# Nanobody variants against a Pelagibacterium response regulator receiver

The target is a response regulator receiver from Pelagibacterium.

Target sequence: MLQRKDAPLILVVEDEPLVRLDITLAMVDAGFSVIEVPDAEQAIELLETRGSIGLVFTDVELAGELNGFDLARTVKERWPHIPVLVTSGRAAPRADIADSFIPKPYDPNAVISQARALAA

Starting nanobody, numbered sequentially along the chain: EVQLVESGGGLVQPGRSLTLSCAASGFTVSTYVMGWYRQAPGKQRELVAAIYGGETIYADSVKGRFTISRDNAKNSIYLQMNSLRPEDTALYYCAALDTYIETNRVYWGQGTQVTVSS

Backbone model:
């Protein structure tokens, strides 16, 4: 049995569980480990208590008080070594906040390619 | 051991109906995100429909024609496919996403072929 390094761990922040299914399936098939949370508040709590998260992938449009840009700003401030990839169907790209932006609807393979580049 | 077994595929004429079944073992379907995916030759696998809790979602190309359902007593999900079109021809997969944190694991069935042709 190969002795493997742990797969890169992606924090997926998406309040729609069916959208989470689609991207999570693609990421796991591509060799990532995935933790999913439904909102920015739970993402921040997880980041505060958990090491080894290698990338945050978040929708801008989230339930709760904070949106995905708020989350991306928080990560950039408090965990600047963790890249943030943001997706939205309505918001414009914010390069000052997120490391990359993917407009909806997105191809999961495009997300995977950017995640590999950013988490490398 | 988690297993997913699809059935119900076949050759049908355009405009007809088919029901796909996915029998699950090794876990309870009501606690997983369950979905149907399809892959046509030369194309990427795409989400068709999924169910979690009391919520369902459908790909735009199948809305109003396909219905996903869950039968907890039989530990199974189904895909009712009405008004079938040649474009629906694909290998259809059942998928289950374990929602356990840090072990998000996807299980796939072997697939069942649906062919819509005159």
């Amino acid at each position: 049995m190969l002795q493997r390094k742990d797969a890169p761990l992606i924090l997926v922040v998406e309040d729609e569980p069916l959208v989470r299914l689609d991207i999570t399936l693609a990421m796991v098939d591509a060799g990532f480990s995935v933790i999913e949370v439904p909102d920015a508040e739970q993402a921040i709590e997880l980041l505060e208590t958990r090491g080894s998260i290698g990338l945050v992938f978040t929708d801008v449009e989230l339930a709760g008080e904070l949106n995905g840009f708020d989350l991306a700003r928080t990560v950039k401030e408090r965990w600047p070594h963790i890249p943030v990839l943001v997706t939205s169907g309505r918001a414009a790209p914010r390069a000052d906040i997120a490391d990359s932006f993917i407009p909806k609807p997105y191809d999961p393979n495009a997300v995977i390619s950017q995640a590999r580049a950013l988490a490398a | 051991e988690v297993q997913l077994v699809e059935s119900g595929g076949g050759l049908v004429q355009p405009g007809r109906s088919l029901t796909l079944s996915c029998a699950a073992s090794g876990f309870t379907v009501s606690t997983y995100v369950m979905g149907w995916y399809r892959q046509a030759p030369g194309k990427q696998r795409e989400l068709v429909a999924a169910i979690y809790g009391g919520e369902t979602i459908y790909a735009d190309s199948v809305k109003g024609r396909f219905t996903i359902s869950r039968d907890n007593a039989k530990n199974s999900i189904y895909l009712q496919m009405n008004s079938l079109r040649p474009e629906d021809t694909a290998l259809y997969y059942c998928a289950a996403l374990d929602t356990y944190i840090e072990t998000n694991r996807v299980y796939w069935g072997q697939g069942t072929q649906v062919t819509v042709s005159s």

All structures and effects on binding are computational predictions, not measurements.

## A50->I

Problem: How does a larger side chain at this CDR2 position fare?

Solution: Predicted binding is weaker, so the starting design remains the reference. A50 only grazes target L21, and with isoleucine the nanobody cannot be placed reliably. There may be little room here.

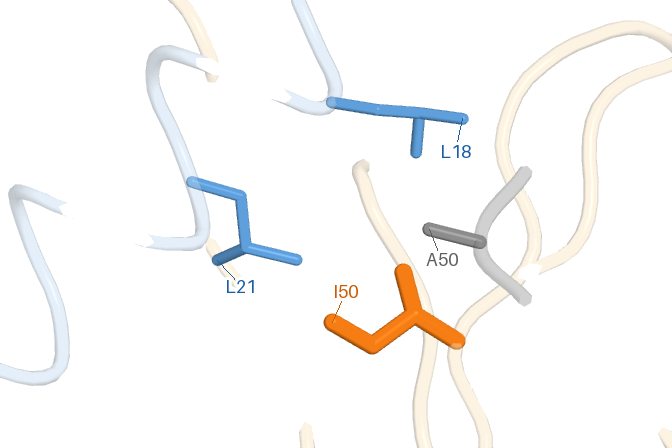
A50->I near target L18 and L21, with the old side chain gray, the new one orange and target residues blue. Only one of the repeated predictions is pictured each time, with dashes for its possible hydrogen bonds; the text follows the consensus of the predictions, so the two can differ.

## I101->L

Problem: Does moving a branch point in CDR3 matter?

Solution: This variant is a poorer predicted binder. I101 just brushes target I35, and the leucine variant's placement is uncertain. So faint a contact does not explain the loss.

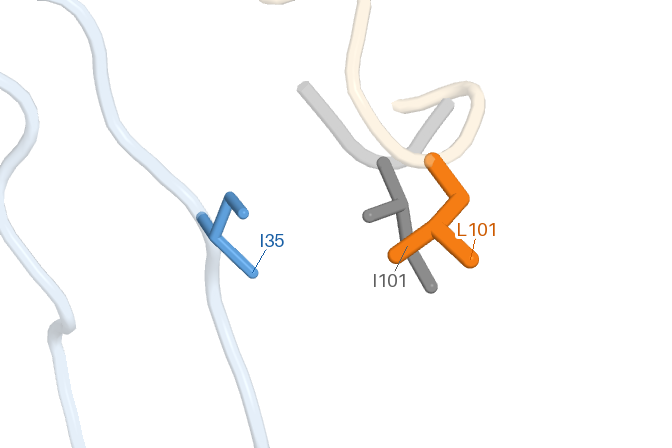
I101->L beside target I35.

## Y52->F

Problem: What follows from removing a CDR2 hydroxyl?

Solution: Predicted binding weakens, and no dependable complex emerges. Y52 has no consistent target contact, so the cause is unclear.

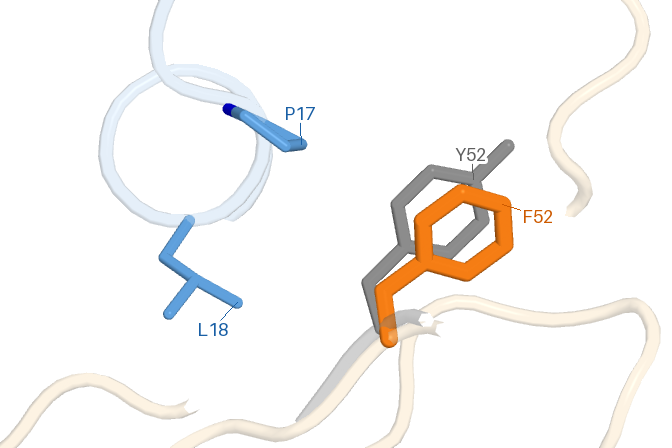
Y52->F, overlaid on the reference pose, near target P17 and L18.

## Y32->L + E102->D + V106->A

Problem: How do smaller side chains in CDR1 and CDR3 compare?

Solution: They make a poorer predicted binder, with no clear docking. In the reference, Y32 makes no lasting contact, E102 meets target I35 and forms a salt bridge with target R50, and V106 lies against target L25 and V28. Shortening either CDR3 residue could put its partners out of reach.

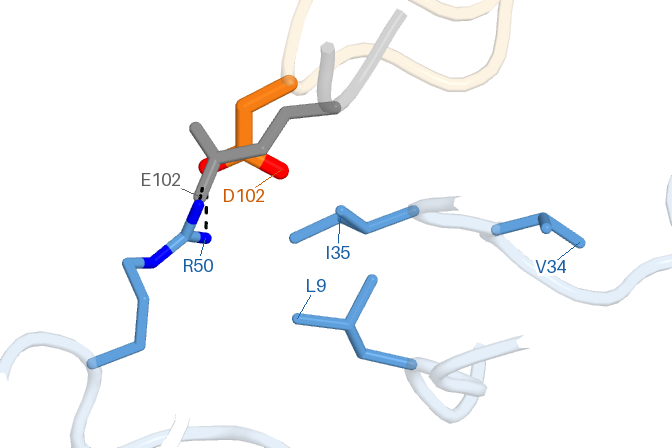
E102->D with target L9, V34, I35 and R50.

## T28->S + G54->D + N104->Q

Problem: What does one mutation in each CDR do?

Solution: Predicted binding is much stronger, and this variant becomes the reference. Binder positions 28 and 54 make no steady contact before or after. Whereas N104 skims target V28, Q104 packs against it and hydrogen-bonds to the backbone of target V34, plausibly because its extra methylene extends the amide's reach.

The pose also shifts. I57 gains contact with target L21, L97 with target V28 and I101 with target L9, while E102 loses target I35 and the salt bridge. This variant alone cannot apportion the credit.

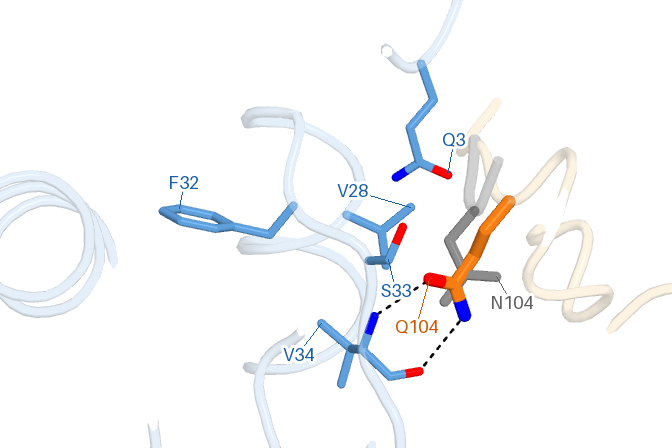
N104->Q near target V28 and V34, with the old binder overlaid on the new pose.

## L97->V

Problem: How does a shorter hydrophobic residue suit the base of CDR3?

Solution: It gives a much poorer predicted binder that cannot be confidently positioned. L97 rests on target helix residues L25 and V28, and valine may be too short to cover both.

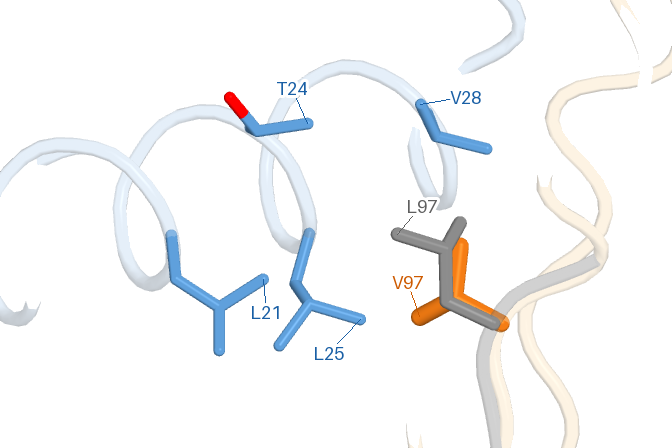
L97->V on the reference pose, near target L25 and V28.

## Q104->L

Problem: What if this CDR3 amide becomes a hydrocarbon?

Solution: Predicted binding is far weaker, and the pose is unresolved. Leucine might still pack against target V28, but its side chain cannot make glutamine's hydrogen bond to the target V34 backbone.

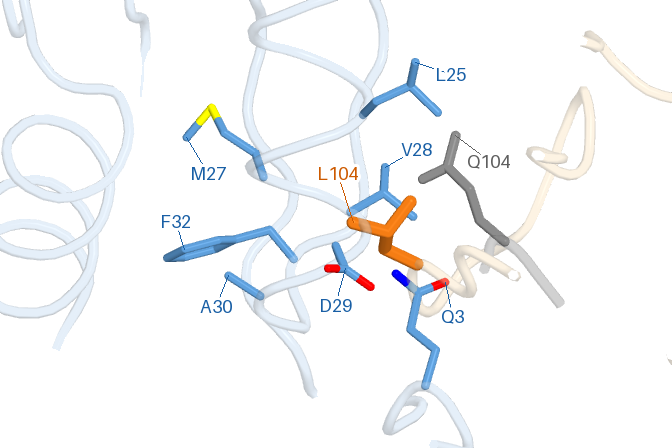
Q104->L on the reference pose, near target V28 and F32.

## I101->V + R105->S + V106->P

Problem: What is the joint effect of these CDR3 mutations?

Solution: The variant is a far poorer predicted binder and lacks a reliable pose. In the reference, I101 contacts target L9 and S33, R105 target M1, and V106 target L25, V28 and D29. Disturbing any of these could contribute.

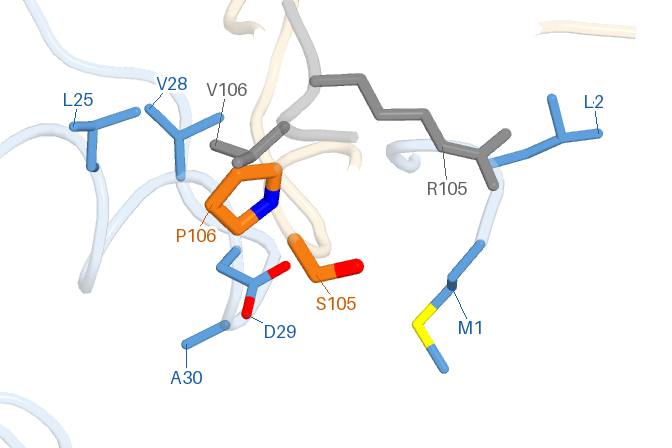
R105->S + V106->P on the reference pose, near target M1, L25, V28 and D29.

## L97->I + I101->L + E102->D

Problem: How does CDR3 respond to conservative swaps?

Solution: Predicted binding is much weaker. I97 keeps target L25 but loses target V28, while L101 trades target L9 and S33 for target I35. Binder position 102 remains unengaged, and framework W108 gains target L25. Shape seems to matter even when chemistry is preserved, though no single mutation can be blamed.

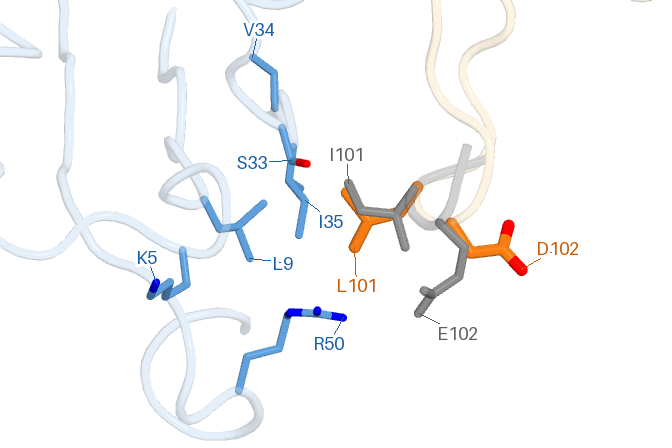
I101->L + E102->D with target L9, S33, I35 and R50.

## L97->D

Problem: What does a negative charge do at the base of CDR3?

Solution: The result is a much poorer predicted binder with no settled orientation. Aspartate offers little of leucine's nonpolar surface to target L25 and V28, and burying its charge is probably costly.

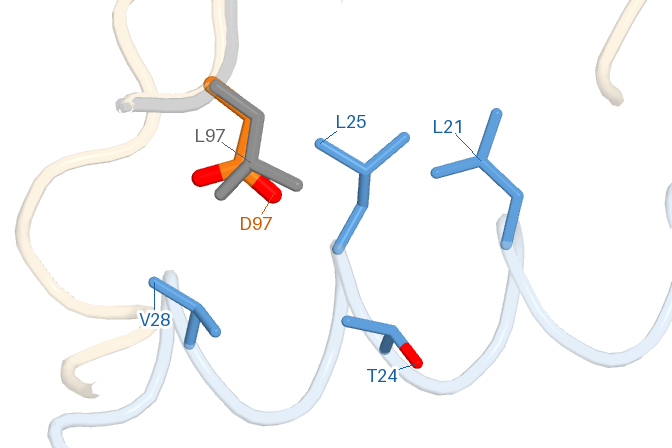
L97->D on the reference pose, near target L25 and V28.

## V106->P

Problem: How does this CDR3 proline fare alone?

Solution: Predicted binding is far weaker, and docking is uncertain. Proline constrains the backbone and removes its NH, which may disrupt the fit valine has against target L25, V28 and D29. This mutation could account for the loss with I101->V + R105->S + V106->P, without showing that its companions are harmless.

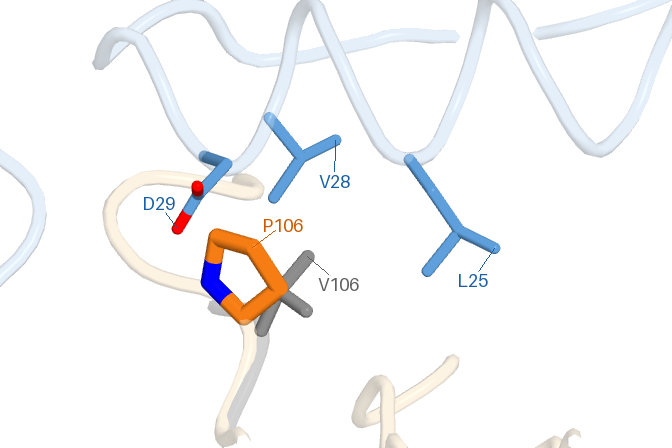
V106->P on the reference pose, beside target L25, V28 and D29.

## L97->W + E102->Q + R105->F

Problem: What happens when CDR3 gains aromatic rings and sheds charges?

Solution: This is a far poorer predicted binder, without a trustworthy pose. Tryptophan may crowd leucine's place against target L25 and V28. However, R105, which contacts target M1, and the unengaged E102 change too, so the cause stays open.

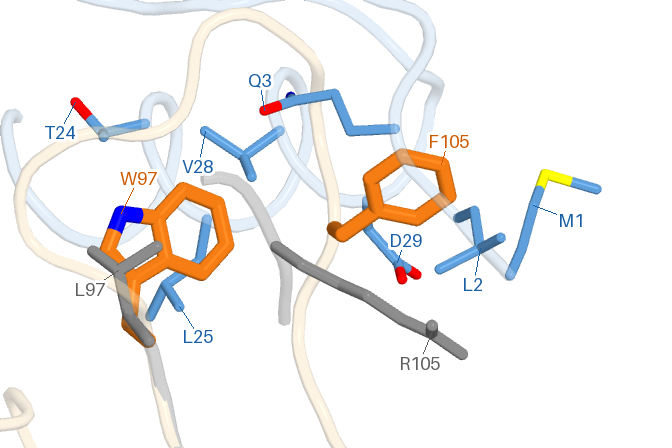
L97->W + R105->F on the reference pose, near target M1, L25 and V28.

## Q104->N

Problem: What if asparagine returns to CDR3 while binder S28 and D54 stay?

Solution: Predicted binding is much weaker. Glutamine's packing and hydrogen bond disappear, and N104 only brushes target V34, I35 and E36. The pose shifts, separating I101 from target L9 and V106 from target D29. This isolates Q104 as a major contributor to the earlier gain, apparently through its length.

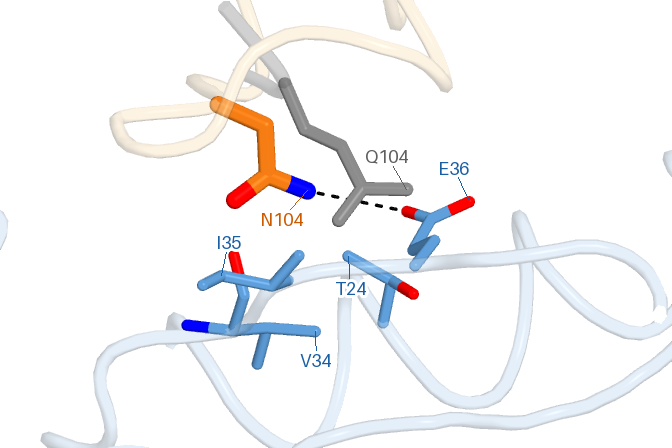
Q104->N near target V34, I35 and E36, with the old binder overlaid on the new pose.

## A59->L

Problem: How does a longer hydrophobic side chain fare late in CDR2?

Solution: The variant is a better predicted binder and becomes the reference. A59 scarcely reaches target L18, whereas L59 packs against it, probably burying more of that helix's nonpolar surface.

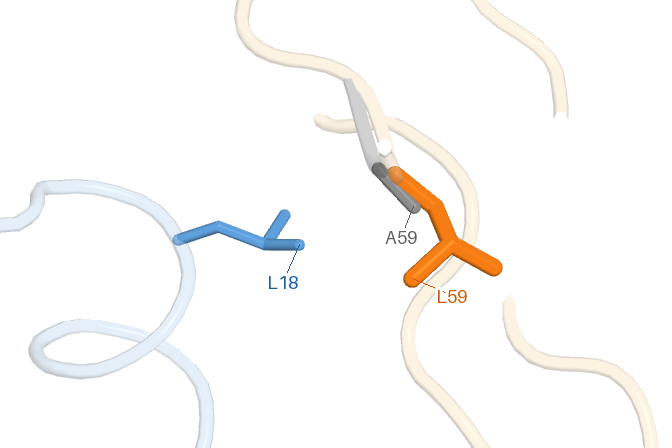
A59->L beside target L18.

## I57->V + L59->D + I101->M

Problem: What comes of changing CDR2 and CDR3 together?

Solution: Predicted binding is weaker. V57 keeps target P17 and L18 but loses target L21. D59 still meets target L18, now setting a charge against a hydrocarbon. M101 keeps target S33 and exchanges target L9 for target V34 and I35. Any of these changes might be responsible.

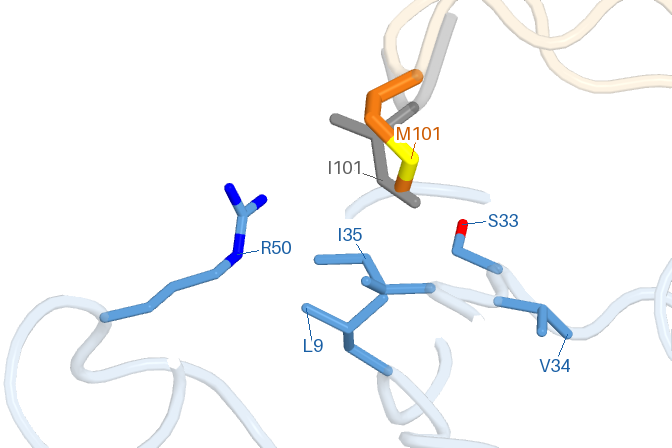
I101->M with target L9, S33, V34 and I35.

## V33->L + I101->Y + Q104->F

Problem: What does added bulk in CDR1 and CDR3 do?

Solution: It yields a much poorer predicted binder whose placement is doubtful. Larger residues may disturb the fit of V33 against target L21 and of I101 against target L9 and S33. Phenylalanine also lacks the amide that links Q104 to target V34.

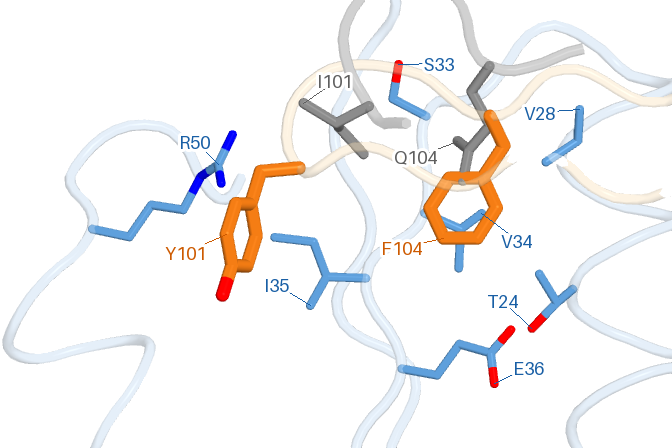
I101->Y + Q104->F with target V28, S33, V34 and I35.

## V33->L + Q104->W + R105->L

Problem: How does the CDR1 leucine fare with different CDR3 partners?

Solution: Predicted binding is far weaker, with no convincing complex. In the reference, V33 contacts target L21, Q104 bonds to target V34, and R105 only grazes target V28. The loss fits the other Q104 replacements, although tryptophan's effect is not isolated.

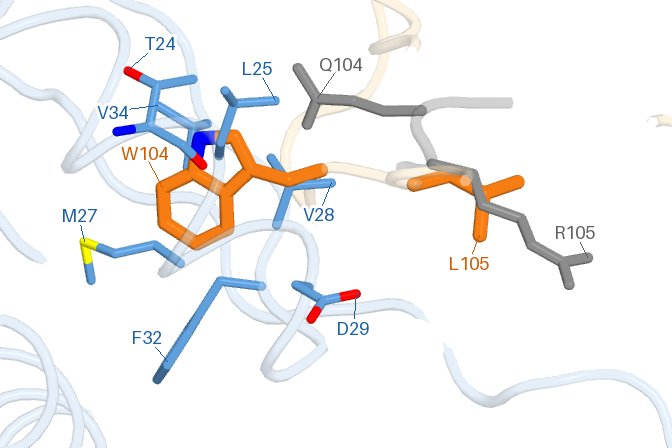
Q104->W + R105->L on the reference pose, near target V28, F32 and V34.

## T28->S + G54->D + A59->L + N104->Q

The best design overall carries these mutations and is a far better predicted binder than the start, with a confidently modelled interface.

Final sequence: EVQLVESGGGLVQPGRSLTLSCAASGFSVSTYVMGWYRQAPGKQRELVAAIYGDETIYLDSVKGRFTISRDNAKNSIYLQMNSLRPEDTALYYCAALDTYIETQRVYWGQGTQVTVSS

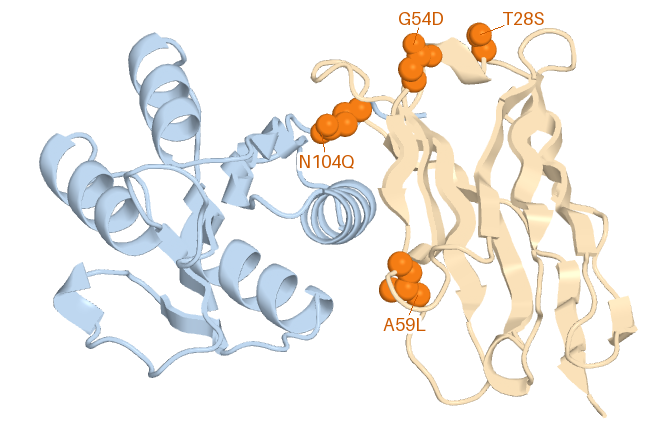
The final complex, with the target pale blue, the binder pale orange and side chains that differ from the start as orange spheres.

## What this target wants

The predictions favor closely fitted aliphatic side chains along the target helix. V33, I57, L59 and framework L47 together cover target P17, L18 and L21, while L97 and V106 cover target L25 and V28. Framework Y37 and W108 add hydrogen bonds to target D22 and D29, respectively.

At the neighboring target strands, they favor isoleucine at binder position 101, against target L9 and S33, and glutamine at binder position 104, whose amide reaches the target V34 backbone. Binder S28 and D54 have no demonstrated role.

For strong predicted binding, avoid replacing L97, shortening Q104 or making it hydrophobic, and introducing V106->P. The mutations A50->I, Y52->F and I101->L are also disfavored, at least in the starting design.